A surface that mixes hydrocarbon side chains, exposed backbone and charges of both signs asks a binder to cover the oily parts without stranding the polar ones away from water. Such a site, built mostly from strands and loops, lies on a peptidase from Enterobacterales, and the binder here is a nanobody. None of these designs has been made or assayed; structures and binding effects alike are predictions.

Target sequence, possibly a single domain: MPFRTVIKWLHRLTTLALLIMVIGFAWLNHQPNPRESDKLLRTYKISNSVWLYMTANDQGGATVPTIYRYYLSHALKGKDADIVQQLSTKSPVLEGTGSISEARINEKGEVAITYSGKVFSLHENVSDLRFTIKP

Starting nanobody: QVQLVESGGGLVQAGGSLRLSCAASGFTFDPIAAAWYRQAPGKEREWVAAIIYEDNSTKYADSVKGRFTISRDNAKNTVYLQMNSLKPEDTAVYYCYVLSLRSYWGQGTQVTVSA

Structure prediction before any mutation:
Amino acid sequence: MPFRTVIKWLHRLTTLALLIMVIGFAWLNHQPNPRESDKLLRTYKISNSVWLYMTANDQGGATVPTIYRYYLSHALKGKDADIVQQLSTKSPVLEGTGSISEARINEKGEVAITYSGKVFSLHENVSDLRFTIKP
Amino acid sequence: QVQLVESGGGLVQAGGSLRLSCAASGFTFDPIAAAWYRQAPGKEREWVAAIIYEDNSTKYADSVKGRFTISRDNAKNTVYLQMNSLKPEDTAVYYCYVLSLRSYWGQGTQVTVSA
Repeated sequence: MPFRTVIKWLHRLTTLALLIMVIGFAWLNHQPNPRESDKLLRTYKISNSVWLYMTANDQGGATVPTIYRYYLSHALKGKDADIVQQLSTKSPVLEGTGSISEARINEKGEVAITYSGKVFSLHENVSDLRFTIKP
Repeated sequence: QVQLVESGGGLVQAGGSLRLSCAASGFTFDPIAAAWYRQAPGKEREWVAAIIYEDNSTKYADSVKGRFTISRDNAKNTVYLQMNSLKPEDTAVYYCYVLSLRSYWGQGTQVTVSA
């Protein structure tokens, strides 16, 4: 009887320790999205319901260049920080160091964007857009 | 998920009329623009007409101005192309295009204009 009681408590303690390690591992692997600290710099109205949002990384310094991210989204509500939080979970359509001079629906019913500067990445959604990239 | 279903194509004599319809469903966000494109055999797809939903403004390719009219019905989520005074040159597969946060294309409907 004491031996079976010891084995039951060993299994309970082992199970609890493994559960705590799994919970602790899951908690440590849940890291904040770096883009949550980005700043909202500009918004571009394409229509009443579709907007383009420009953000910048907050971590820019002497050795880290400023990166601008552009997001196509429906109109987002809230303070700038709330908007950035919502954008941080989305894929930007463009990342780079440049700026957009025009963002609108063209006469053919397409989203037309004129961008000037370096492009670091164009994301999958960009195939649905008309980009004019100037040096 | 998003479906665009074109209808109203067919065979018509020159000078006749057809009305194309594009019924749209399954959008998460409301469409903001629509257009019609066409592709004749051996040619590139060409833009025909567009409508911007915000102000109902319309634009047309020069080859169809005054003969074609694009319109929409918000309640039915449907886009129309009224084609009048049809010419043999208008023979093509006509594609519906709808813009929301992404662009979507229909399967196409054949329009044949006999001389």

Numbering is sequential along each chain and follows no antibody scheme. Initially, the binder's Ile32 and Leu101 share target Val50, while its Glu54, Tyr37 and Ser103 hydrogen-bond to target Asn48, Glu110 and Asp128, respectively. Each variant changes the nanobody and is compared with the baseline, the best design so far.

## Variant 1

Serine in place of Glu54, aspartate in place of Tyr97 and lysine in place of Ser103 sharply reduce predicted binding. The original residues hydrogen-bond to target Asn48, the Gly109 backbone and Asp128. No reliable pose emerges, so the loss of those bonds is only a plausible explanation.

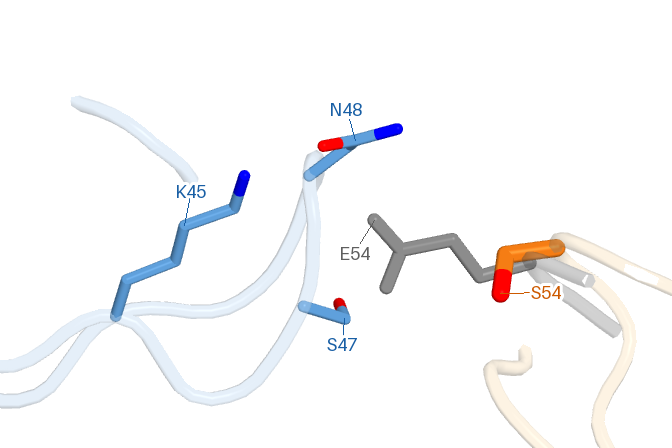
Serine (orange) in place of Glu54 (gray), overlaid on the baseline pose, with target Lys45, Ser47 and Asn48 (blue). These views use one predicted model apiece and draw its polar contacts as dashes; only those that persist from model to model count as bonds in the text.

## Variant 2

With glycine in place of Ser100, glutamine in place of Leu101 and asparagine in place of Arg102, the binder is predicted to bind far less tightly. In the baseline, Leu101 rests against target Val50 and Ser73, and Arg102 bonds to target Asn125. The variant's placement is uncertain, but polar glutamine may cover valine poorly, and glycine may loosen the CDR3 loop.

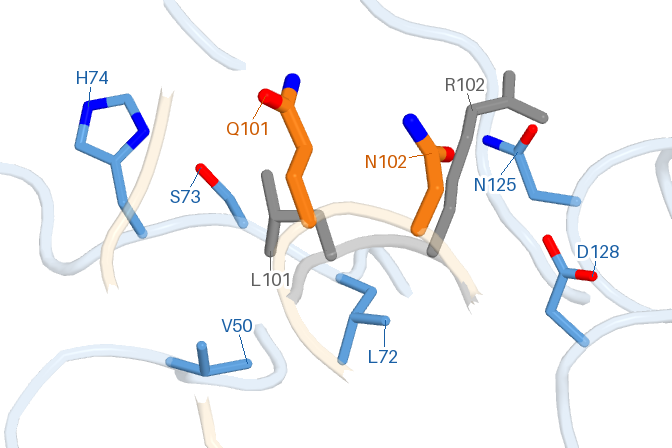
Gln101 and Asn102 overlaid on the baseline pose, with target Val50, Ser73, Asn125 and Asp128.

## Variant 3

When the baseline takes tryptophan in place of Tyr53, aspartate in place of Glu54 and threonine in place of Asp55, predicted binding declines steeply. Positions 53 and 55 make no lasting contact before or after, and the shorter Asp54 still bonds to target Asn48, at its backbone. Contacts with target His74, Gly109 and Glu110 disappear, however, suggesting that changes in CDR2 disturb the wider fit.

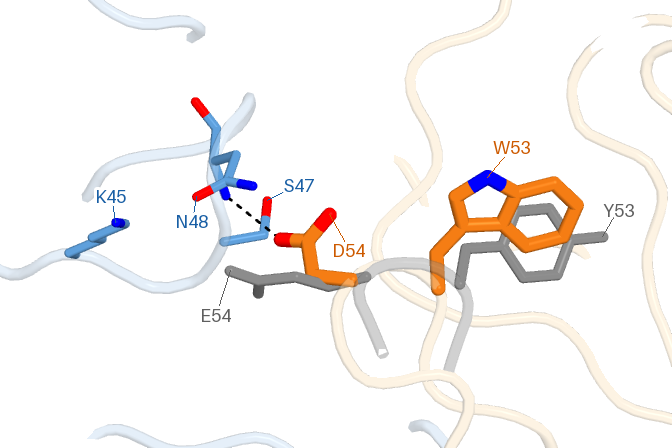
Asp54 and Trp53, with target Lys45, Ser47 and Asn48.

## Variant 4

The effect of valine in place of Ile32, threonine in place of Asp55 and glycine in place of Asn56 is a large drop in predicted binding. Of the original three, only Ile32 steadily touches the target, at Ser47, Val50 and Ile105. Without a dependable pose, altered packing cannot be distinguished from altered loop shape.

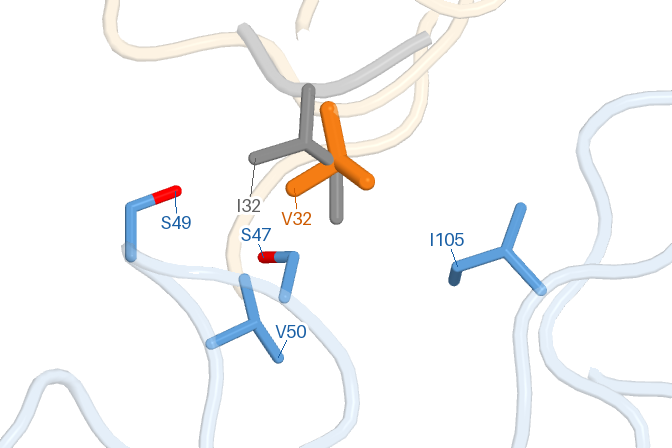
Valine in place of Ile32, with target Ser47, Val50 and Ile105.

## Variant 5

With glutamate in place of Asp30 and valine in place of Leu99, the binder is expected to bind more tightly. Position 30 has no steady contact either way. Leu99 lies against target Glu110 and Val111, whereas valine only grazes target Gly109 and Val111.

The smaller residue may let the binder resettle: its Trp47 and Ser103 gain bonds to the backbones of target Lys108 and Asp128, and its Leu101 reaches target Leu72. In exchange, Tyr97 leaves target Gly109, and Ser103 releases the Asp128 side chain. Both changes enter the baseline.

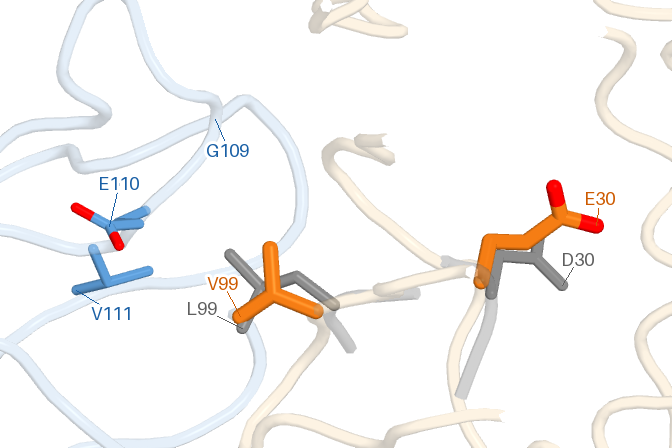
Val99 and Glu30, with target Gly109, Glu110 and Val111.

## Variant 6

When tyrosine is introduced in place of Ile32, asparagine in place of Glu54 and valine in place of Leu101, predicted binding falls greatly. The changes alter both aliphatic partners of target Val50 and a hydrogen-bond partner of target Asn48. The new arrangement is unresolved, and any of them could be responsible.

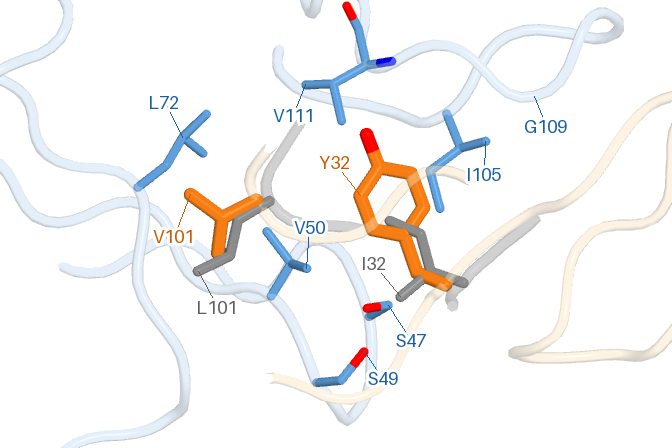
Tyr32 and Val101, with target Val50, Leu72 and Ile105.

## Variant 7

Asparagine in place of Glu54 and tyrosine in place of Arg102 greatly weaken computed binding. Asn54 loses glutamate's hold on target Asn48. Tyr102 keeps arginine's contact with target Asn125 but, being neutral, cannot keep its salt bridge to target Asp128. Both polar losses may contribute.

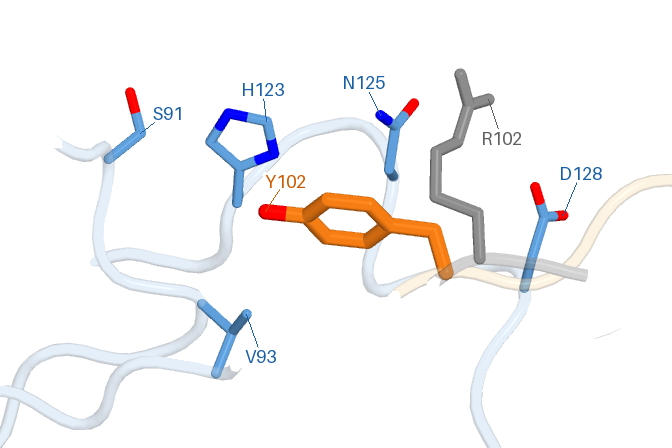
Tyrosine in place of Arg102, with target His123, Asn125 and Asp128.

## Variant 8

With glutamate in place of Val99 and glycine in place of Arg102, the modelled binder holds less tightly. Glu99 meets target Val111 more fully than valine does, but Gly102 gives up target Asn125 and Asp128. Removing a positive charge and adding a negative one probably suits this acidic region poorly.

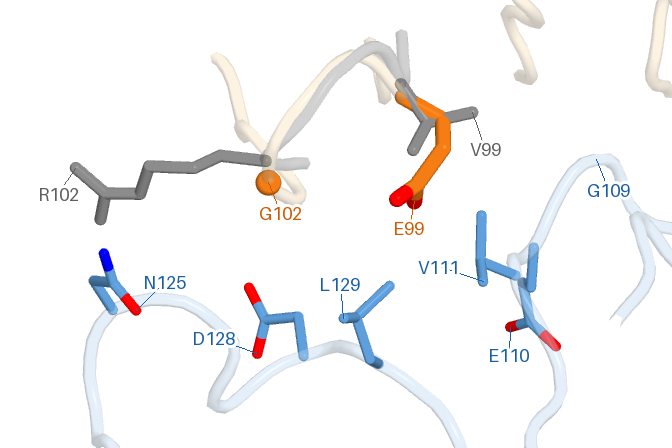
Glu99 and Gly102, with target Glu110, Val111, Asn125 and Asp128.

## Variant 9

When the baseline receives glutamate in place of Ala50 and tyrosine in place of Ser103, predicted binding drops steeply. Ala50 sits against target Lys108, and Ser103 bonds to the backbone of target Asp128. Glutamate might seem a natural partner for lysine, but either larger side chain could cause crowding. There is no trustworthy pose to confirm this.

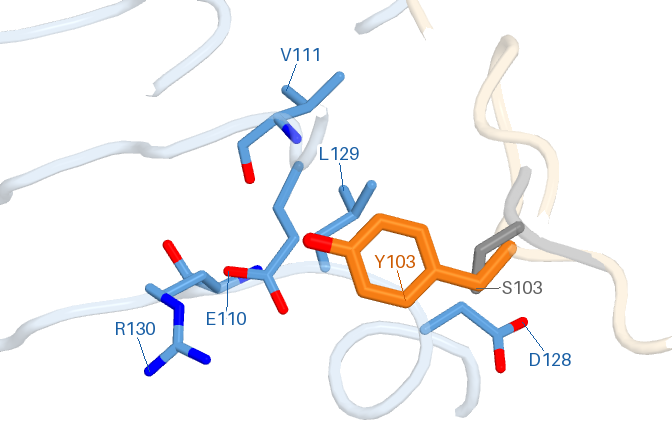
Tyr103 overlaid on the baseline pose, with target Glu110, Asp128 and Arg130.

## Variant 10

What serine in place of Ala33 and arginine in place of Tyr97 do is boost predicted binding. Serine keeps alanine's contact with target Gly109 and adds a hydrogen bond to its backbone. Where tyrosine merely leans on target Glu110, arginine also forms a salt bridge.

Elsewhere, the backbone of binder Glu30 bonds to target Ser49, while binder Tyr37, Trp47 and Glu54 lose hydrogen bonds. The new pairings apparently outweigh these losses, though neither change is tried alone. Both are carried forward.

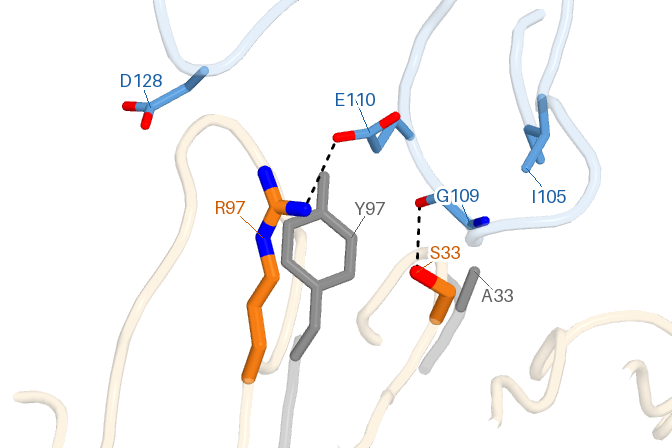
Arg97 and Ser33, with target Gly109, Glu110 and Asp128.

## Variant 11

With leucine in place of Ala35 and tyrosine in place of Glu54, the binder is predicted to bind much less tightly. Leu35, like alanine, only brushes the target around Lys108, and Tyr54 stays against target Asn48. Binder Trp47 regains its backbone bond, while Ala50 and Arg97 lose packing on target Lys108 and Glu110. These modest shifts do not readily explain the size of the drop.

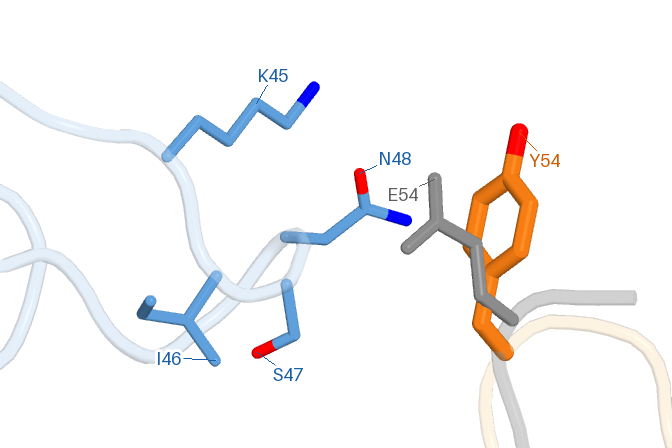
Tyrosine in place of Glu54, with target Lys45, Ser47 and Asn48.

## Variant 12

When tyrosine enters in place of Ile32 and glycine in place of Ser33, computed binding declines sharply. The variant cannot be placed with confidence. An aromatic ring may fit badly where isoleucine meets target Val50 and Ile105, and glycine lacks serine's hydroxyl for bonding to target Gly109.

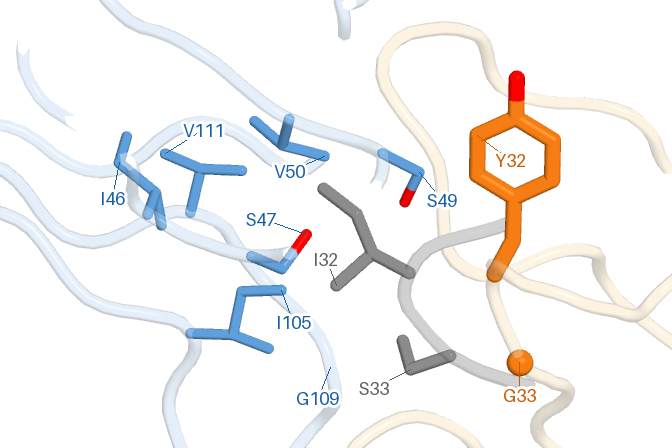
Tyr32 and Gly33, with target Val50, Ile105 and Gly109.

## Variant 13

Arginine in place of Ile32 and phenylalanine in place of Leu101 severely reduce predicted binding. Both original residues touch target Val50, with Leu101 also spanning target Leu72 to His74. No convincing pose results; two larger side chains, one charged, may be too much for this nonpolar patch.

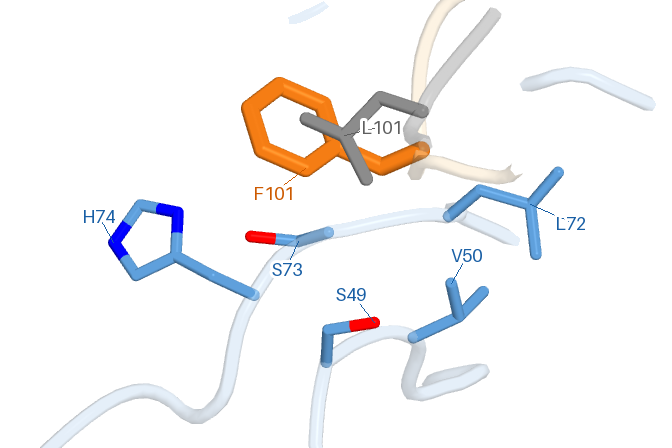
Phenylalanine in place of Leu101, with target Val50, Leu72 and His74.

## Variant 14

With leucine in place of both Pro31 and Ile32, the binder is expected to bind less tightly. Leu32 still covers target Val50 and Ile105. Leu31 loses proline's faint touch on target Ser49, and neighbouring Glu30 trades its backbone bond to that serine for simple packing. Proline's rigidity may help orient this stretch of CDR1.

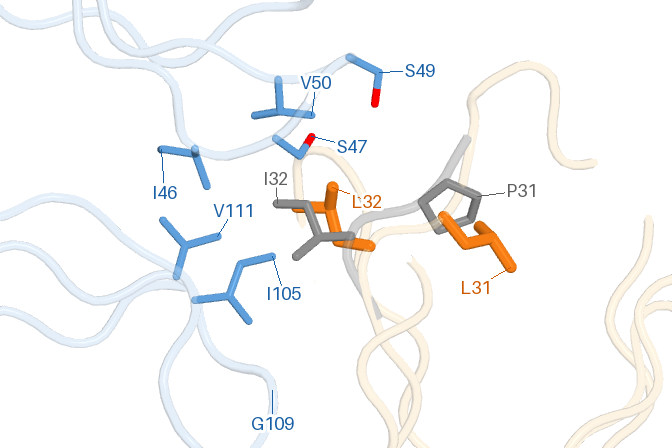
Leu31 and Leu32, with target Ser49, Val50 and Ile105.

## Variant 15

When the baseline takes histidine in place of Phe29, alanine in place of Ile32 and leucine in place of Ala35, predicted binding improves. His29 keeps a ring against target His74 and adds a hydrogen bond. Ala32 only skims isoleucine's partners, target Val50 and Ile105, while Leu35 settles against target Gly109.

Binder Tyr37 and Trp47 recover their hydrogen bonds, and Glu54 gains a salt bridge to target Lys45, although binder Ser33, Ala50 and Arg97 lose packing. Leu35 also appears in variant 11, so its value may depend on its companions. All three changes are kept.

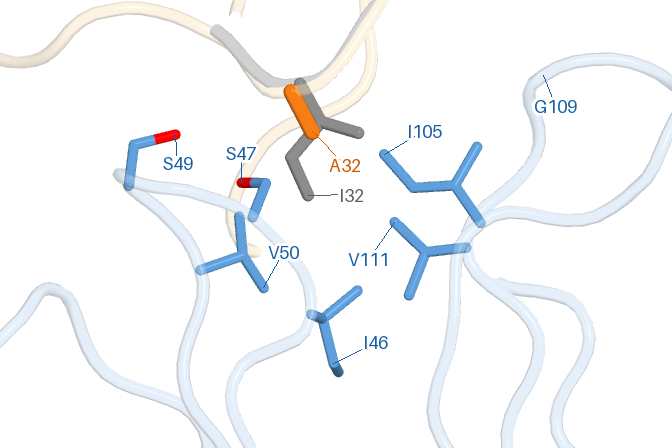
Alanine in place of Ile32, with target Ser47, Val50 and Ile105.

## What the predictions favor

Variant 15 is the best design overall, with far stronger predicted binding than the start. It carries His29, Glu30, Ala32, Ser33, Leu35, Arg97 and Val99.

Final sequence: QVQLVESGGGLVQAGGSLRLSCAASGFTHEPASALWYRQAPGKEREWVAAIIYEDNSTKYADSVKGRFTISRDNAKNTVYLQMNSLKPEDTAVYYCRVVSLRSYWGQGTQVTVSA

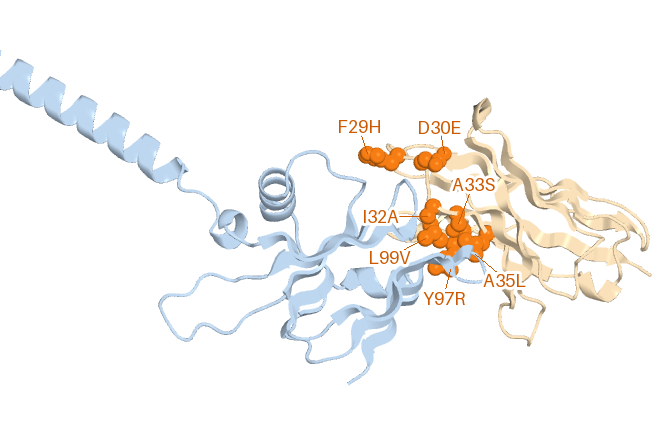
The final complex, with the target pale blue, the binder pale orange and side chains differing from the start as orange spheres.

The predictions favor matched polar partners around modest hydrophobic contacts. In the confidently modelled final interface, binder Arg97, Arg102 and Glu54 form salt bridges with target Glu110, Asp128 and Lys45, respectively. Small serines at binder positions 33 and 103 bond to the backbones of target Gly109 and Asp128. Hydrogen-bonding rings at binder His29, Tyr37 and Trp47 engage target His74, Glu110 and the Lys108 backbone.

Aliphatic side chains supply much of the packing: binder Leu101 on target Val50 and Leu72, Val99 on target Val111, and Leu35 and Ile52 around target Gly109. Binder position 32 can be as small as alanine.

The predictions disfavor variants with tyrosine or arginine at 32, long or bulky residues at 103, or replacements for Pro31, Glu54, Leu101 or Arg102. Because every variant combines changes, each of these single-position preferences remains an inference.